# An antibody against a Haladaptatus DUF7344 protein

The surface this antibody covers is mostly helical and rich in charged side chains, with short strands and loops along one side. It belongs to a DUF7344 domain-containing protein from Haladaptatus, and the sequence used may be just one domain.

Target: MSSDSTDLPRTGTNSIGSDDLDTLMELLADHRRRYALYYLRKQESEVEIDELASRIAEWDSDDRERILTELRHKHLPKMEEVGIIERDGDEVRREDTNDPIDRYLDIAGEVEKLP

The binder is an Fv, with a heavy chain (HC) and a light chain (LC).

Starting design: VH: EVKLEESGGGLVQPGGSMKLSCAASGFTLSSYGMDWVRQSPEKGLEWVAEILTKKYSYAIHYAESVKGRFTVSRDDSKSSVYLQMNSLRAEDTGIYYCSGRESRYWGQGTLVTVSA VL: QVVLTQSPGIMSASPGEKVTITCSASSSGLAVYWFQQKPGTSPKLWIYSTDSLESGVPARFRGSGSGTSYSLTISRMEAEDAATYYCQQIDVNTITFGGGTKLEIK

Here is the predicted structure of the unmutated complex.
């Protein structure tokens, strides 16, 4: 069962408190969390965690099995807790929180030359 | 809610065998990897084994201390995970827990005592 | 094999004291978790992914660290915090617990 006690506040994307921005920035401070979000935001349906790891590996020079382990035990739990994704077993999807994260991802993706 | 219930523990002689069961309810077991973790006063918590989901071909990994002696399995249709323990030693004595969903779900444990 | 060394093994703290428990790994892994356990109960996930508090964990708890060095800090000790704390490191195909730190209230 998903435990999400730190949802990003309301859908007002241009008016976010300093604590919520700190949470967002901490989430985005890891490139594998950014890579996951780059892929997920373009999907209309759930994605297998195994598929997500494979897609991140196309952009990352690390071993796919290590990326998968890190996703399962480090990144997806953090992303789920803040409410940016929802997990159902081995499937994940991006939640529409209507927050400013997409604007930061646009900028980060442009700098990193990723879609 | 979520419940994990271990059973099958008890007293066994060194060299003996025992099979533990973990019955899951309140969540879909087939969606999550599961672990066995044991605890003794001497060693504290000690990871024993994991078994992943069907999507990972039910991959299984063991702690070195039990490799070759213990076998983990799961039956998702019965919402259950099992630990077959063979060639038991005194140092295998402890409370055995099953755990799941990144260590958020824990059972109450079942006591295994290996003693002559 | 990875060894997680927790320090101290046992400690006491008075109400209001700051408490720091450390966990040192012989090599880096991919994730670090912390567990709280009280006598007669199962372990409870307390801190995951180094520094994220599990739901229901008081804000006085903090996790920190990177690489091979991690800590759990309680800013102001409370009587209910008396428990044994375990760190755990997760790597590909292996999971390792520290030896535990028993925290007592004075």
């Amino acid at each position: 069962m998903s435990s999400d006690s730190t949802d990003l506040p309301r859908t007002g994307t241009n008016s976010i408190g300093s604590d919520d921005l700190d949470t967002l920035m901490e989430l985005l401070a890891d490139h594998r969390r950014r890579y996951a979000l780059y892929y997920l935001r373009k999907q209309e349906s759930e994605v297998e965690i195994d598929e997500l790891a494979s897609r991140i590996a196309e952009w990352d020079s690390d071993d796919r099995e290590r990326i998968l382990t890190e996703l399962r035990h480090k990144h997806l739990p953090k992303m789920e807790e803040v409410g940016i994704i929802e997990r159902d077993g081995d499937e994940v999807r991006r939640e529409d929180t209507n927050d400013p994260i997409d604007r930061y991802l646009d900028i980060a993706g442009e700098v990193e030359k990723l879609p | 809610e979520v419940k994990l219930e271990e059973s099958g523990g008890g007293l066994v002689q060194p060299g003996g065998s025992m099979k533990l069961s973990c019955a899951a309810s309140g969540f879909t077991l087939s969606s999550y990897g599961m672990d066995w973790v044991r605890q003794s006063p001497e060693k504290g918590l000690e990871w024993v084994a994991e078994i992943l989901t069907k999507k990972y071909s039910y991959a299984i990994h063991y702690a070195e201390s039990v490799k070759g002696r213990f076998t983990v399995s799961r039956d998702d249709s019965k919402s259950s995970v099992y630990l077959q323990m063979n060639s038991l030693r005194a140092e295998d004595t402890g409370i055995y827990y099953c755990s799941g969903r990144e260590s958020r779900y824990w059972g109450q444990g079942t006591l295994v005592t290996v003693s002559a | 094999q990875v060894v997680l060394t927790q320090s101290p093994g046992i400690m006491s703290a008075s109400p209001g004291e700051k408490v720091t428990i450390t966990c040192s790994a012989s090599s880096s892994g991919l994730a670090v978790y912390w567990f709280q356990q009280k006598p007669g109960t199962s372990p409870k996930l307390w801190i995951y992914s180094t520094d994220s508090l599990e739901s229901g964990v008081p804000a006085r708890f903090r996790g920190s660290g990177s690489g091979t060095s991690y800590s759990l800090t309680i800013s102001r000790m409370e009587a209910e915090d008396a428990a044994t704390y375990y760190c755990q490191q997760i790597d590909v195909n292996t999971i390792t617990f520290g030896g535990g730190t028993k925290l007592e209230i004075k």

Numbering is sequential along each chain. Binder residues carry HC or LC, and unmarked residues are the target's. Every structure and binding outcome here is computed, with nothing measured. Each mutant is built from, and compared with, the working design, meaning the best so far.

## CDR-H2 and the light-chain face

What happens when HC L52Y and HC K54S go in together? The mutant comes out ahead in the prediction and becomes the working design. Leucine only grazes R72, whereas tyrosine packs against it, as aromatic rings often do with arginine. HC position 54 has no stable contact either way, and HC T53 loses its hydrogen bond to D90. The new packing is a plausible cause, but the two changes are never tested apart.

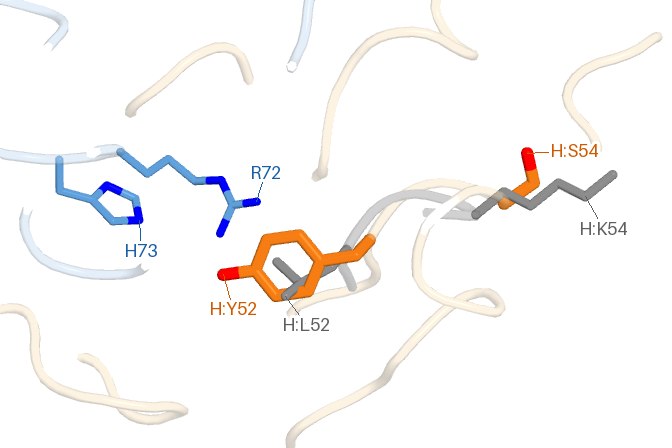
HC L52Y and HC K54S near R72 and H73, with old side chains in gray, new ones in orange and target residues in blue. The close-ups each come from a single predicted structure, whose polar contacts are dashed; the discussion ignores those that don't recur across predictions.

How does the framework change LC Y48K fare? Predicted binding is weaker. Tyrosine lies against P77 and K78, while lysine hardly reaches P77. Losing the ring's broad surface probably matters, and several contacts elsewhere also disappear.

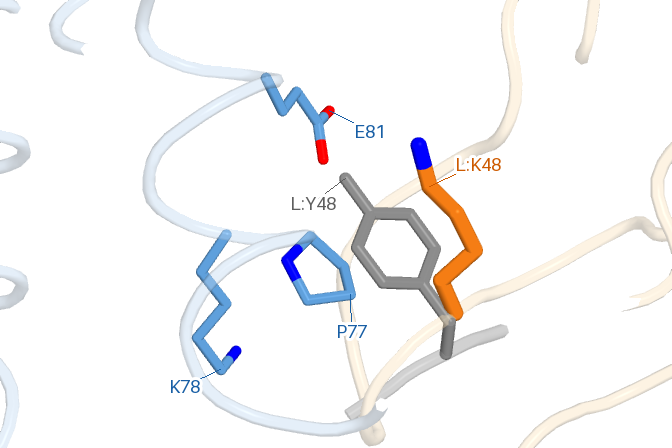
LC Y48K with P77, K78 and E81.

What about LC L30K with LC D51E? The predicted effect is strongly negative, and the mutant cannot be placed on the target with confidence. In the working design, LC L30 packs against R66, T69 and E70, and LC D51 forms a salt bridge with K78. Either change could be responsible, and there are no reliable new contacts to consult.

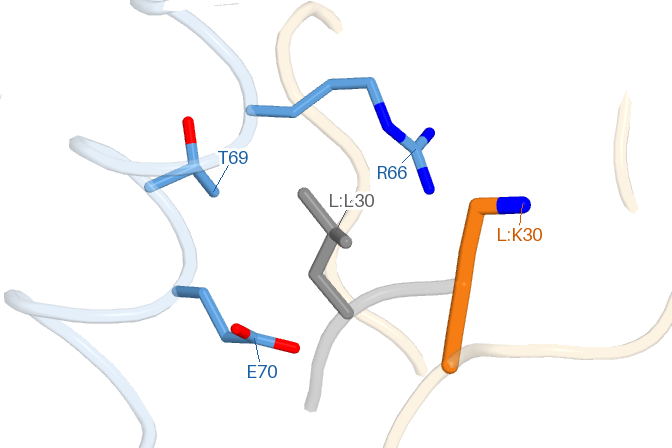
LC L30K beside R66, T69 and E70, with the mutant laid onto the earlier design's pose.

Where do HC K55S and LC S49P lead? The pair comes out behind in the prediction. HC position 55 trades salt bridges with E48 and E91 for a hydrogen bond to E48. In CDR-L2, proline still packs on K74 and K78 but loses serine's hydrogen bonds, including those to the backbone of H73 and K74. New bonds from the heavy chain apparently fail to compensate, though neither change can be blamed alone.

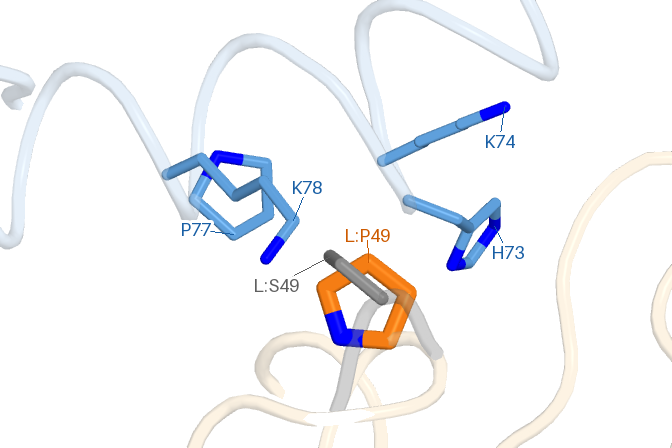
LC S49P with H73, K74, P77 and K78.

## Around G89, K78 and R87

What does HC Y32S do in CDR-H1? It is expected to hurt. Tyrosine rests on G89, in a target loop, and serine keeps no lasting contact. Glycine leaves the backbone exposed for a ring to lie on, and serine is probably too short to reach it.

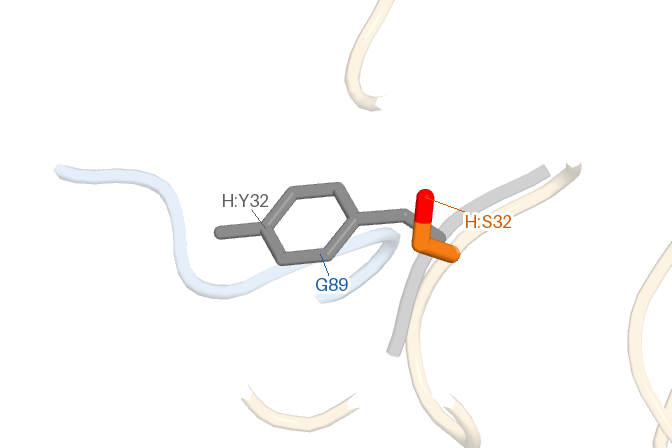
HC Y32S beside G89.

And LC D51S, in CDR-L2? Predicted binding is much weaker. The salt bridge to K78 becomes a neutral hydrogen bond. Although the change also removes a negative charge from near E26, the attraction to K78 seems to count for more. Glutamate keeps the charge, but its only appearance is alongside LC L30K, so we cannot tell whether it could substitute.

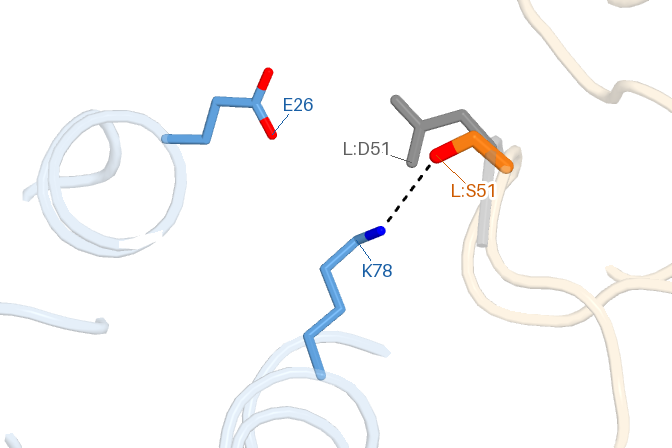
LC D51S with E26 and K78.

What is the effect of HC E102L in CDR-H3? This mutant falls far behind in the prediction. Glutamate forms a salt bridge with R87, on a target strand, while leucine only brushes R72, H73, P77 and R87. A nonpolar side chain between arginines offers them no countercharge, which likely explains the drop.

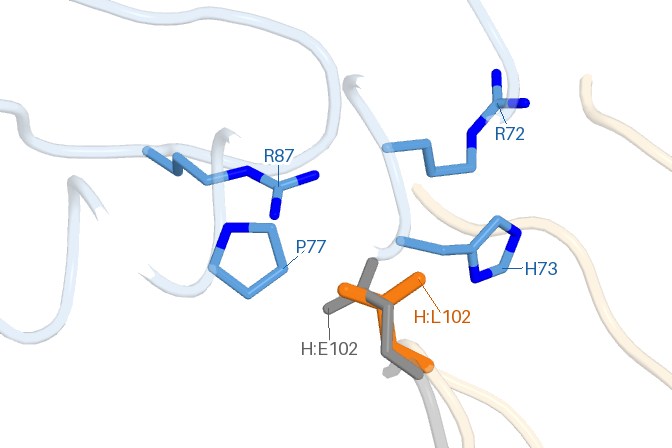
HC E102L among R72, H73, P77 and R87.

## HC position 56 and the light-chain loops

How does HC Y56S play out? The predicted effect is positive, and the change joins the working design. Tyrosine packs on D50 and hydrogen-bonds to R72. Serine gives up the packing but bonds to both R72 and D90, and HC T53 regains its bond to D90. This charged pocket may suit a flexible or compact polar group better than a rigid ring.

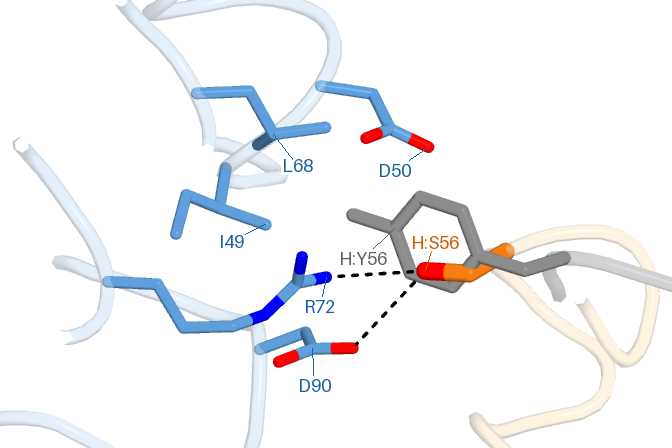
HC Y56S with D50, L68, R72 and D90.

What if the same position then takes HC S56R? Predicted binding is about the same, so serine stays. Arginine replaces the bonds to R72 and D90 with salt bridges to D50 and E65, but also sits near the positive R64 and R72. Attraction and repulsion may cancel. Since a long side chain is tolerated, size alone does not explain serine's advantage over tyrosine.

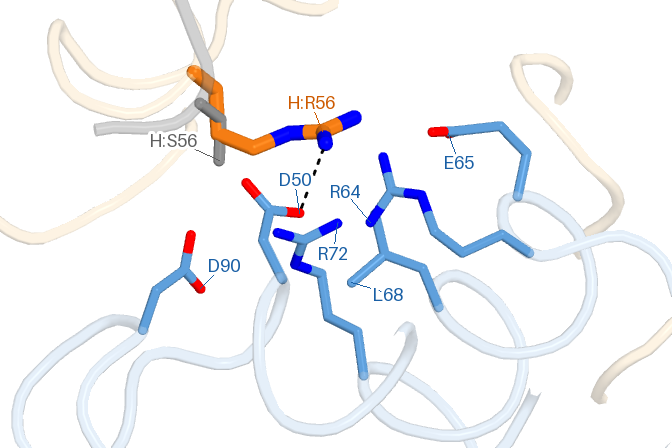
HC S56R with D50, R64, E65, R72 and D90.

Back in CDR-L2, what comes of LC S49D? Predicted binding is stronger, and the change is carried forward. Aspartate keeps the packing on K74 and K78 and replaces serine's hydrogen bonds with salt bridges to both. These lysines lie about one helical turn apart, so a single carboxylate can reach the pair, which is the likely benefit. The heavy-chain contacts shift too: HC S31 bonds to D90 backbone to backbone and HC Y32 engages D88, while HC T53 and HC S56 let go of D90.

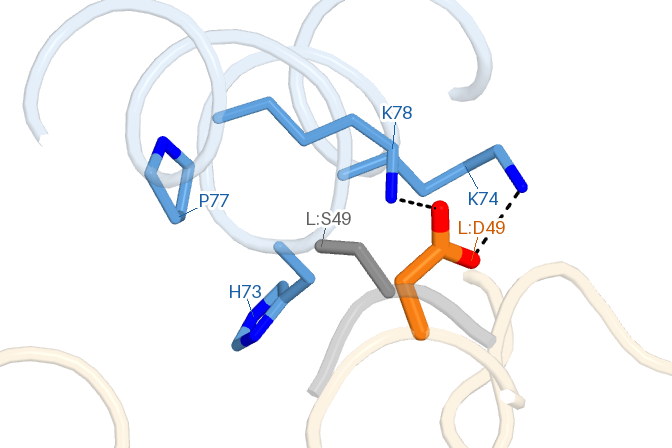
LC S49D with H73, K74, P77 and K78.

What follows from pairing HC S56Y with LC A31L? Together they are expected to hurt. Serine, by now bonded to D50, gives way to a tyrosine that packs on D50 and bonds to its backbone and to R72. Leucine packs on H73, which alanine only skims. However, K74 loses its salt bridge to LC D49 and its bond to the LC L30 backbone. The result agrees with the earlier preference for serine, though the leucine may contribute.

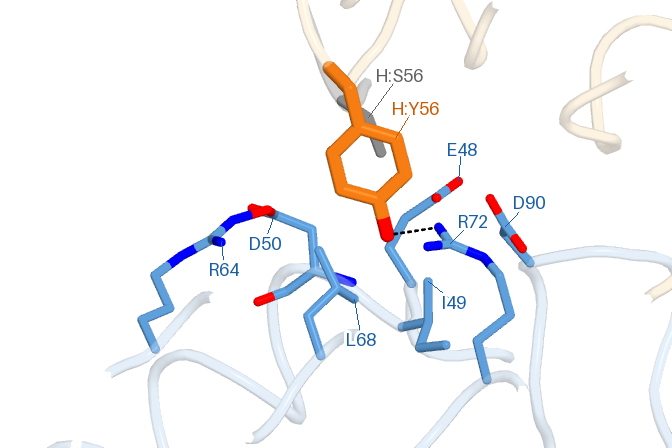
HC S56Y with D50, R64, L68, R72 and D90.

How does LC L30D do in CDR-L1? The predicted effect is negative. Leucine packs on R66 and T69, and its backbone bonds to K74. Aspartate loses these contacts and places a negative charge near E70. LC D91 gains a salt bridge with R66, but LC D49 loses the one with K74. An uncharged packing side chain seems the better fit.

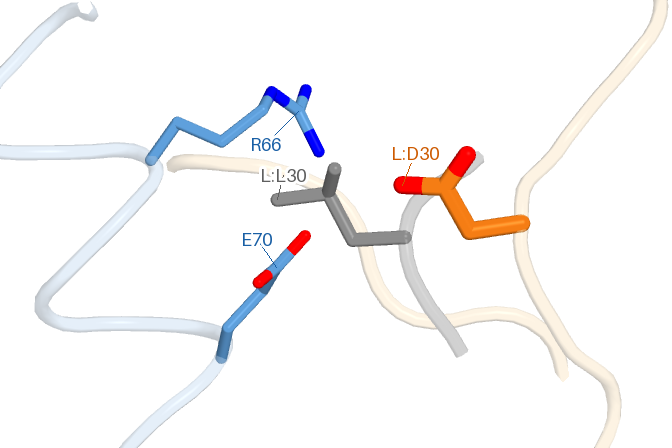
LC L30D near R66 and E70, with the old binder laid onto the new pose.

## The CDR3 loops

What does HC R101H bring? Predicted binding is essentially unchanged, and arginine stays. The salt bridge to E80 goes, and histidine makes only glancing contact with E80 and R87. HC R104 picks up packing on P77, and LC A31 on K74. Either the bridge contributes little or these gains offset it.

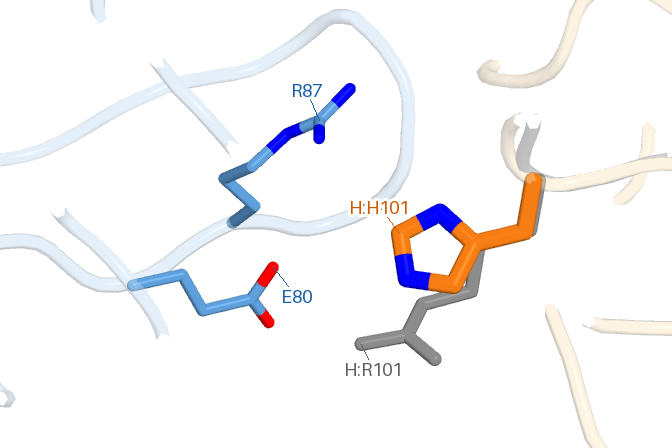
HC R101H with E80 and R87.

And HC R101H combined with HC Y58S? The prediction is again level, so neither is kept. Histidine now packs on R87, still without the E80 bridge. In CDR-H2, a tyrosine with no stable contact becomes a serine that just grazes E65, suggesting that the position matters little.

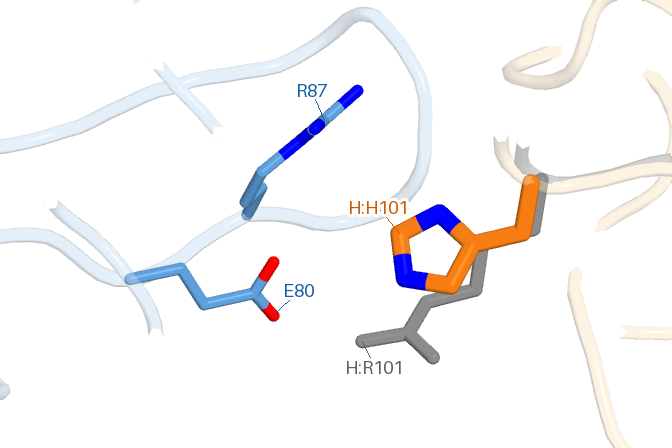
HC R101H, from the double mutant, with E80 and R87.

What about LC I95Q in CDR-L3? It makes no clear difference to the prediction, and isoleucine stays. Neither side chain holds a contact with the target, which fits the flat result.

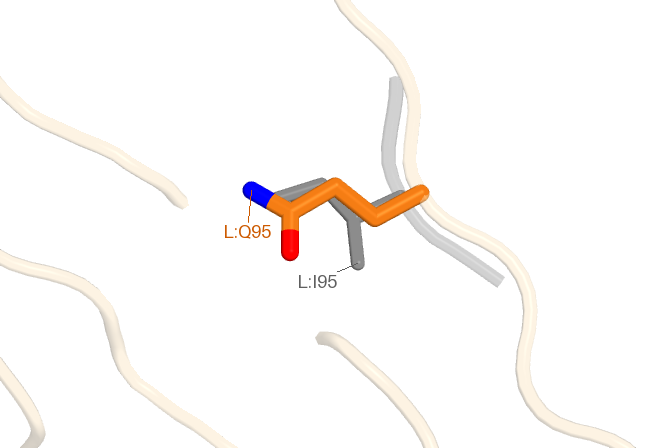
LC I95Q, with no target residue close enough to draw.

## The whole interface

The best design carries HC L52Y, HC K54S, HC Y56S and LC S49D. It comes out far ahead of the start in the prediction, with a confidently modelled interface.

Final design: VH: EVKLEESGGGLVQPGGSMKLSCAASGFTLSSYGMDWVRQSPEKGLEWVAEIYTSKSSYAIHYAESVKGRFTVSRDDSKSSVYLQMNSLRAEDTGIYYCSGRESRYWGQGTLVTVSA VL: QVVLTQSPGIMSASPGEKVTITCSASSSGLAVYWFQQKPGTSPKLWIYDTDSLESGVPARFRGSGSGTSYSLTISRMEAEDAATYYCQQIDVNTITFGGGTKLEIK

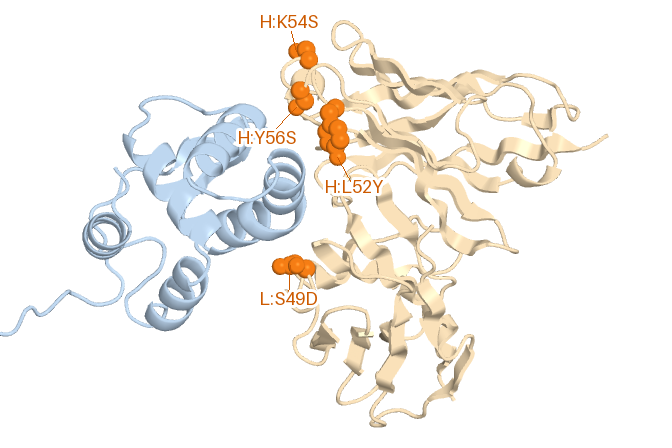
The final complex, with the target in pale blue, the binder in pale orange and side chains that differ from the start as orange spheres.

The predictions favor acidic side chains facing the target's basic ones: LC D49 at K74 and K78, and HC E102 at R87. They also strongly favor aspartate over serine at LC position 51, although its earlier bridge to K78 is not among the final contacts. The positive charge of HC R101, opposite E80, appears replaceable.

Around these charges, the predictions favor packing: tyrosines at LC 48 on P77 and K78 and at HC 32 on G89, and leucine at LC 30 on R66 and T69. HC Y52 against R72 and HC K55 near E48 and E91 look useful, but are tested only in paired changes. At HC 56, serine is preferred to tyrosine, and arginine does about as well as serine.

The changes to avoid, by these predictions, are neutralizing LC D51 or HC E102, replacing the rings at LC 48 or HC 32, and putting an acid at LC 30, next to the target's E70.